The nanobody in this study covered a mostly helical surface of a bacterial DNA alkylation repair enzyme. Aromatic and other nonpolar side chains filled the middle of the patch, with charged residues around its rim.

Target sequence: MASIRSDEYYVNMMIVWYFATVLAKQYKAALPYIQEQRLEKWTHNKAIQKAIESYRIGDEAKTYLRTLKVK

Starting nanobody, numbered sequentially rather than by an antibody scheme: QVQLQESGGGLVQAGGSLRLSCAASEHTSSVIIAGWFRQAPGKEREFVAAINLIDDTAYYADSVKGRFTISRDNAKRTQYLQMSSLKPEDTAVYYCAALYLRIDGGPRYIKVYWGQGTQVTVSS

Folding the sequences together gives this model.
């Protein structure tokens, strides 16, 4: 198992933080960034998970976002 | 290409205060998150603070909560770390970081830039 540096972990969490925030506050503008799948797998899935925890995102959008997770 | 430059480091007595600055080049794309990390000798670089520039919310490492404040002046493209109640264990090289949104078709949407570092030494 490759180890992850502390700074690398926190950079990844900052990316997650940004995308979860914009999905919650600017959903339609942010959605294409998720649909295009240009984030690393862990970051992509984590950003979706954090976004669906937001009260700002309606149930239909949460259901759709769950379908965008990558196995 | 973005260049980040820290300033404001130095020698300070325990209990003292110091303000670090980090200026970005004027030819930058949109910064989305600004942050500070630090590295003590023989240790890996560790997280200190970050501010999300979408909504100006901030996050701090537990070791600095209540003592450090991150902020940004958008007009100057400069981020700051106000450090108070400094302790010898805060002695480190402090690096600013900036996360930028790429729109030019690169393999990732986010580019991370690091400064060169500024030394902070807290004497007892």
């Amino acid at each position: 198992m490759a180890s992850i540096r502390s700074d690398e972990y926190y950079v990844n969490m900052m990316i997650v933080w940004y995308f979860a925030t914009v999905l919650a506050k600017q959903y339609k503008a942010a959605l294409p960034y998720i649909q295009e799948q240009r984030l690393e797998k862990w970051t992509h899935n984590k950003a979706i998970q954090k976004a669906i925890e937001s009260y700002r995102i309606g149930d239909e959008a949460k259901t759709y976002l769950r379908t965008l997770k990558v196995k | 290409q973005v260049q980040l430059q820290e300033s404001g480091g130095g020698l300070v007595q325990a209990g003292g205060s110091l303000r670090l600055s980090c200026a970005a080049s004027e030819h930058t794309s949109s910064v989305i998150i600004a942050g500070w990390f630090r590295q003590a000798p023989g240790k890996e670089r560790e997280f200190v603070a970050a501010i999300n520039l979408i909504d100006d919310t901030a996050y701090y490492a537990d070791s600095v909560k209540g003592r450090f404040t991150i902020s940004r002046d958008n007009a100057k493209r400069t981020q700051y770390l106000q450090m108070s109640s400094l302790k010898p264990e805060d002695t480190a090289v402090y690096y600013c970081a900036a996360l930028y949104l790429r729109i030019d078709g690169g393999p990732r949407y986010i580019k991370v830039y690091w400064g060169q570092g500024t030394q902070v030494t807290v004497s007892s």

All structures and binding effects described here were computed, not measured. Each variant was compared with the parent sequence, the best design up to that point.

## Variant 1: I110P

In the binder's CDR3, Ile110 packed against the target's Ile15 and Phe19. With proline there, predicted affinity was lower. Pro110 touched the same residues, so the contacts offered no explanation, though its ring may have strained the loop.

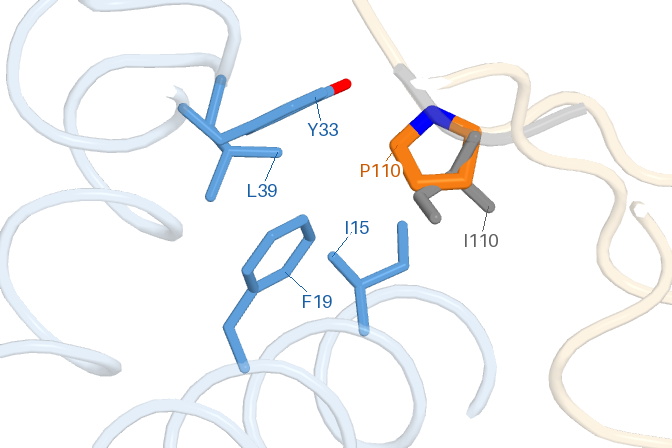
I110P beside target Ile15 and Phe19, with the old side chain in gray, the new one in orange and the target's residues in blue. The close-ups each come from a single predicted structure, whose polar contacts are dashed; the text goes by what most predictions agree on, which may be fewer bonds.

## Variant 2: A50Y

Ala50, in CDR2, rested on the target's Met14. The tyrosine variant was predicted to bind more weakly. Tyr50 reached target Trp17 as well, but the binder's Ile33 lost that contact, suggesting that the ring crowded its neighbor.

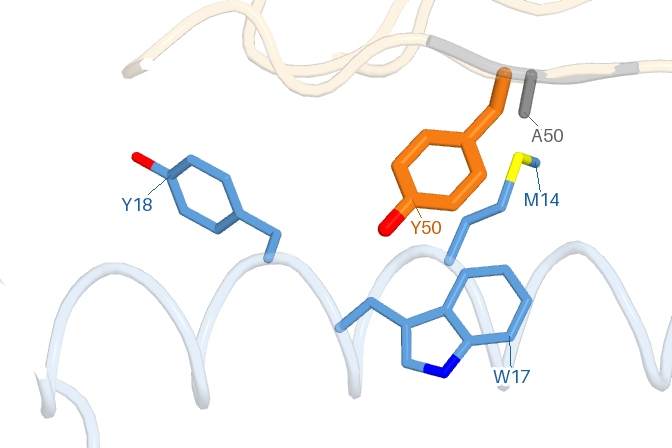
A50Y with target Met14, Trp17 and Tyr18.

## Variant 3: L99T/Y109W

Within CDR3, Leu99 lay against target Met14, while Tyr109 packed on target Tyr33 and Arg38 and hydrogen-bonded to Glu36. Changing both gave a predicted loss. Trp109 spread over more of the target but lacked the hydrogen bond, and Thr99 left Met14 and only grazed Ile15. Either mutation could have been responsible.

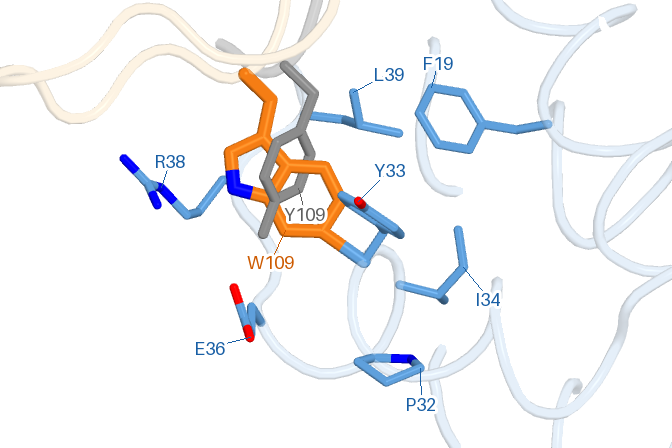
Y109W among target Phe19, Tyr33, Glu36, Arg38 and Leu39.

## Variant 4: T57A/Y109V

Thr57 in CDR2 only brushed the target's Trp17, and Tyr109 contacted target Tyr33, Glu36 and Arg38. Predicted affinity was essentially unchanged, and the parent stayed. Ala57 remained peripheral. Val109 kept the packing and formed a backbone hydrogen bond with Arg38, perhaps offsetting the one lost to Glu36.

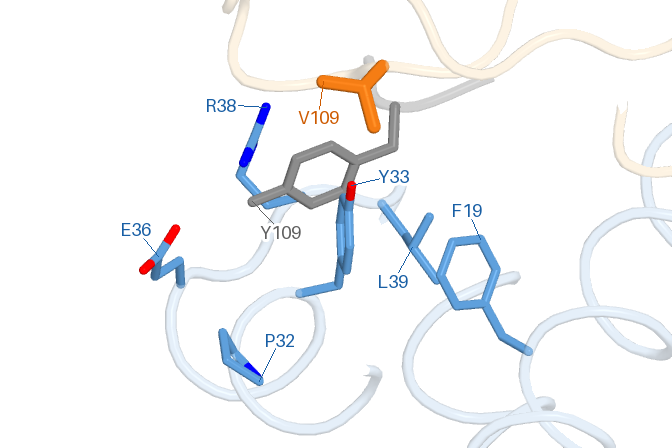
Y109V near target Tyr33, Glu36 and Arg38.

## Variant 5: A50F

The binder's Ala50, on target Met14, became phenylalanine. This was a poorer predicted binder. Like tyrosine, Phe50 reached target Trp17 while binder Ile33 lost it, and binder Gly106 also lost its hydrogen bond to target Arg38. Bulk, rather than tyrosine's hydroxyl, seemed to be the shared problem.

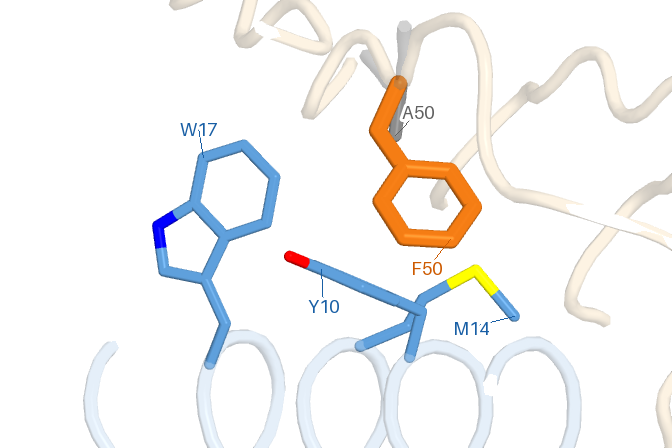
A50F with target Tyr10, Met14 and Trp17.

## Variant 6: D55T/G105T

Asp55 in CDR2 formed a salt bridge with the target's Lys25, and Gly105 in CDR3 skimmed target Arg38. The double mutant was predicted to bind more weakly. Thr55 still touched Lys25 but could not pair with its charge, a plausible cost. Thr105 gained nothing and may have restricted the loop.

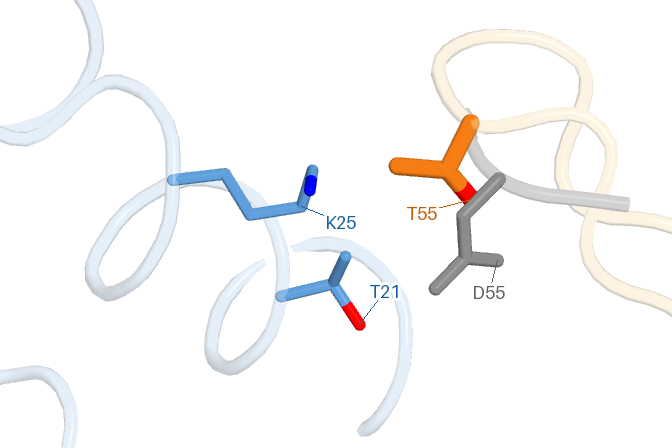
D55T beside target Thr21 and Lys25.

## Variant 7: N52D

Asn52, in CDR2, packed on target Trp17 and hydrogen-bonded to Thr21. Aspartate brought a large predicted loss. No reliable binding pose emerged, leaving the new contacts unknown. The two side chains are nearly the same shape, so the likely trouble was a charge placed against a largely nonpolar surface.

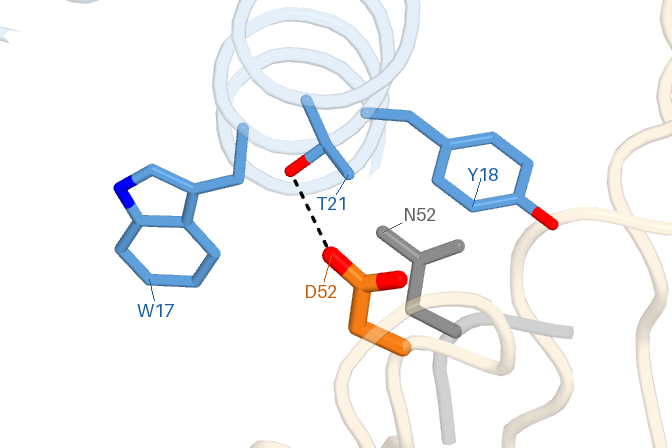
N52D with target Trp17, Tyr18 and Thr21.

## Variant 8: I54V

Ile54 in CDR2 sat against the target's Tyr18 and Val22. Shortened to valine, it gave a design predicted to bind more tightly, which became the parent sequence. Val54 kept both contacts and added Thr21, perhaps because the smaller side chain let the loop settle closer to the helix.

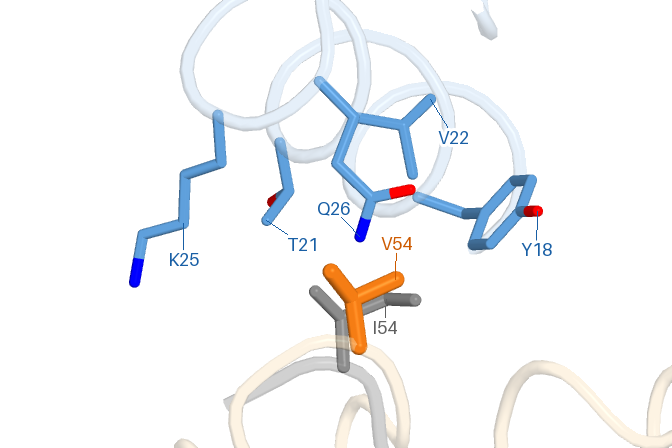
I54V against target Tyr18, Thr21 and Val22.

## Variant 9: G106N/V112I

In CDR3, the backbone of Gly106 hydrogen-bonded to target Arg38, and Val112 packed on target Val11. Predicted affinity fell with this pair. Ile112 maintained its contact, whereas Asn106 lost the hydrogen bond. The loop may have needed glycine's flexibility, although neither mutation was tested alone.

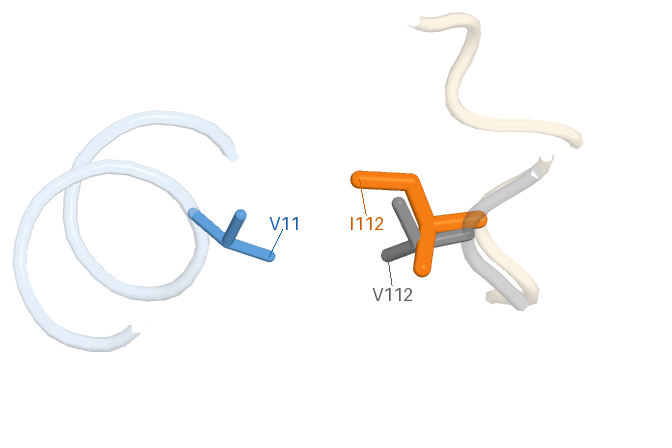
V112I next to target Val11.

## Variant 10: I32Y

The CDR1 residue Ile32 packed against the target's Tyr18. Tyrosine made a poorer predicted binder. Tyr32 scarcely reached Tyr18, and the binder's Ala50 and Asn52 lost their packing on target Met14 and Trp17, respectively. The larger ring probably fitted badly and shifted the binder.

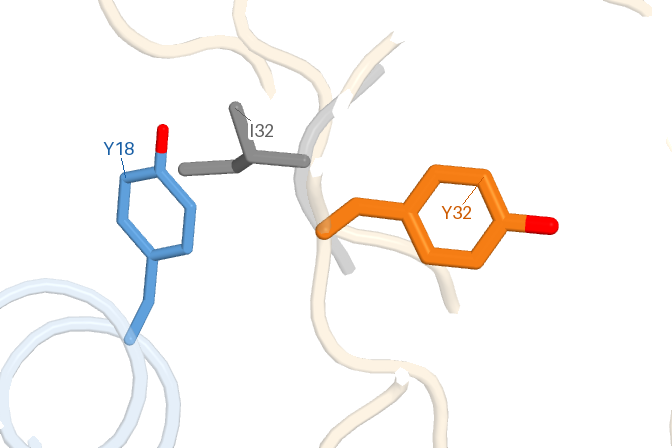
I32Y beside target Tyr18.

## Variant 11: L101Y

In the current parent, Leu101 of CDR3 made only light contact with target Tyr18, Phe19 and Tyr33. Predicted affinity was much lower with tyrosine. Yet Tyr101 packed against those same rings, so the contacts did not account for the loss.

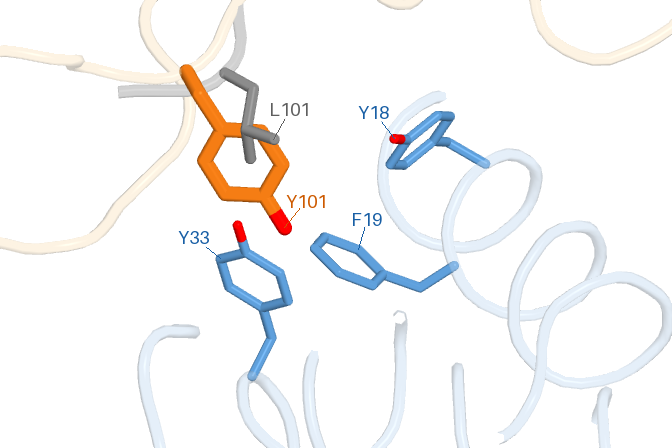
L101Y among target Tyr18, Phe19 and Tyr33.

## Variant 12: N52V/Y109V

Binder Asn52 contacted target Trp17 and Thr21, while binder Tyr109 now packed on target Phe19, Tyr33, Arg38 and Leu39 and hydrogen-bonded to Glu36. The variant was predicted to bind about as well as the parent, which was retained. Val52 traded its hydrogen bond for packing on Trp17, Tyr18 and Thr21, and Val109 held only Tyr33 and Arg38. Position 52 apparently tolerated a nonpolar residue better than a negative charge, at least in this pairing.

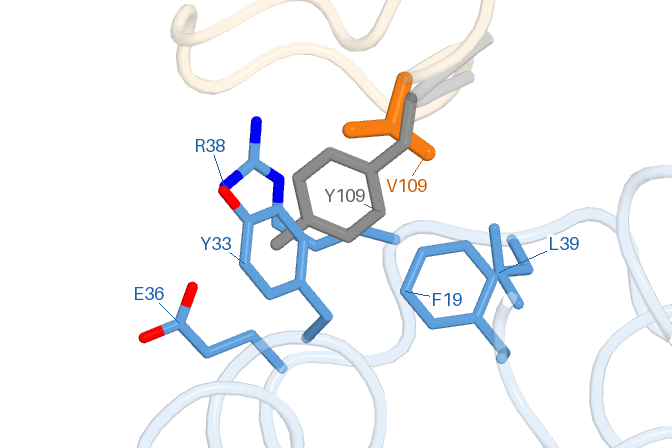
Y109V with target Phe19, Tyr33, Arg38 and Leu39.

## Variant 13: I33M/Y109V

Ile33 in CDR1 packed on the target's Met14, Trp17 and Tyr18, and Tyr109 again covered the area around target Tyr33 and Arg38. Together the mutations gave a predicted gain, and both were carried forward. Met33 kept the same partners, Val109 touched Phe19, Tyr33 and Arg38, and the binder's Phe47 picked up Trp17. Flexible methionine may have fitted the helix better. Earlier pairs containing Y109V had been neutral, which hinted at I33M without isolating it.

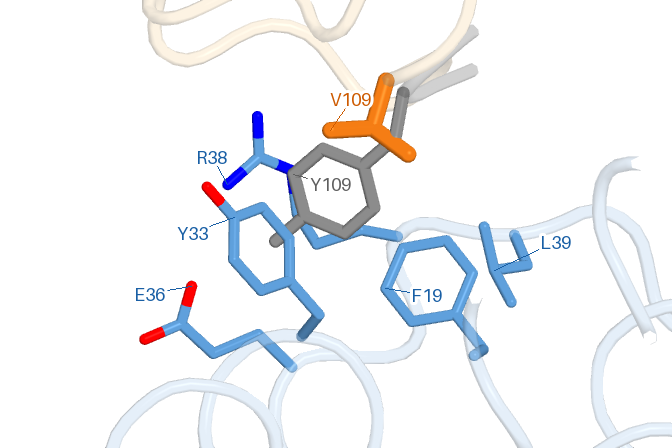
Y109V against target Phe19, Tyr33 and Arg38.

## Variant 14: D104E/R108E

In CDR3, Asp104 made a backbone hydrogen bond to target Arg38, and Arg108 formed a salt bridge with target Glu40. Predicted affinity hardly moved, so the parent was kept. Both interactions disappeared, as did the bond from binder Gly106 to Arg38. These rim contacts may have contributed little, since water competes well for exposed polar groups.

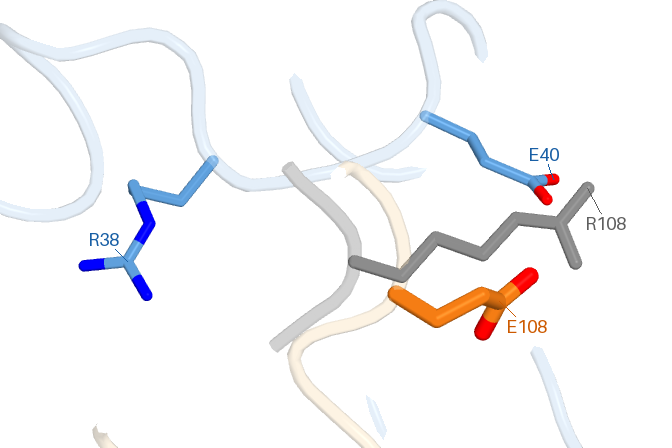
R108E near target Arg38 and Glu40.

## Variant 15: P107R

Pro107 in CDR3 lay just within reach of the target's Arg38. Arginine there was predicted to weaken binding. Arg107 put a positive charge close to Arg38, and the binder's Gly106 and Val109 both lost contact with that residue. Repulsion, or the loss of proline's rigidity, probably displaced the loop.

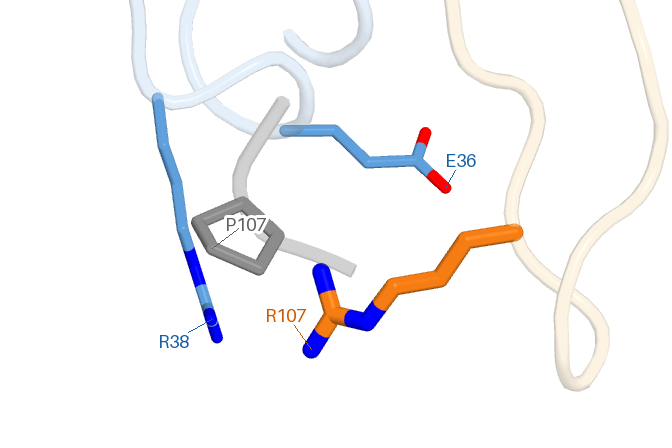
P107R near target Glu36 and Arg38, with the old binder laid onto the new pose.

## Variant 16: A50L/D104T

Binder Ala50 touched target Met14, and binder Asp104 bonded through the backbone to target Arg38. This pair was a far poorer predicted binder. Leu50 reached Met14 and Trp17, while Thr104 made no lasting contact. In the framework, Glu44 let go of target Ser6, and Arg45 lost its salt bridge to target Asp7. Crowding at position 50 would fit the earlier variants, but D104T may have shared the blame.

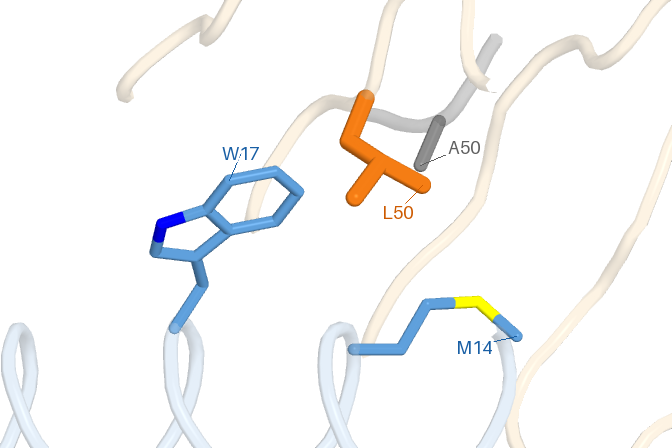
A50L with target Met14 and Trp17.

## What the target wants

The best design was variant 13, carrying I33M/I54V/Y109V. It was predicted to bind much more tightly than the starting nanobody, with a confidently modelled interface.

Final sequence: QVQLQESGGGLVQAGGSLRLSCAASEHTSSVIMAGWFRQAPGKEREFVAAINLVDDTAYYADSVKGRFTISRDNAKRTQYLQMSSLKPEDTAVYYCAALYLRIDGGPRVIKVYWGQGTQVTVSS

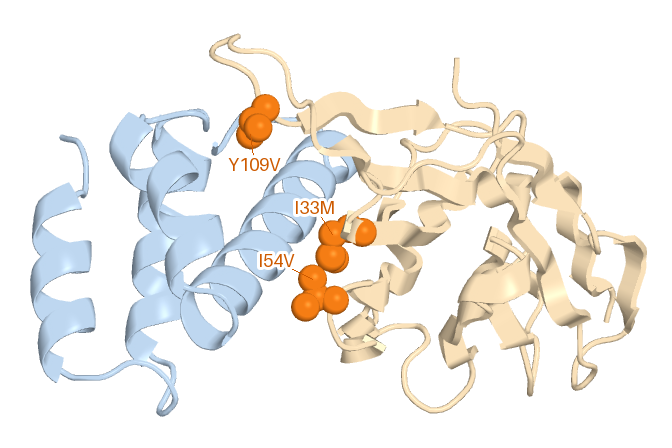
The final complex, with the target in pale blue, the binder in pale orange and the side chains that differ from the start as orange spheres.

The predictions favored closely fitted nonpolar side chains over the target's Met14, Trp17 and Tyr18: isoleucine at binder position 32, methionine at 33, alanine at 50 and valine at 54. In CDR3, Leu99, Leu101, Val109 and Ile110 extended this cover toward target Ile15, Phe19 and Tyr33. The framework's Phe37, Phe47 and Trp114, never varied, covered the stretch around target Tyr10 and Val11.

Among polar contacts, the predictions supported an uncharged residue at binder position 52 and, less certainly, Asp55 opposite target Lys25 and Gly106 beside target Arg38. Binder Arg45 paired with target Asp7 but was not tested, while the salt bridge to target Glu40 appeared dispensable.

They disfavored larger side chains at binder position 50, tyrosine at 32 or 101, aspartate at 52, arginine at 107 and proline at 110. Bigger residues often touched more of this target yet lowered predicted affinity, so fit seemed to matter more than reach.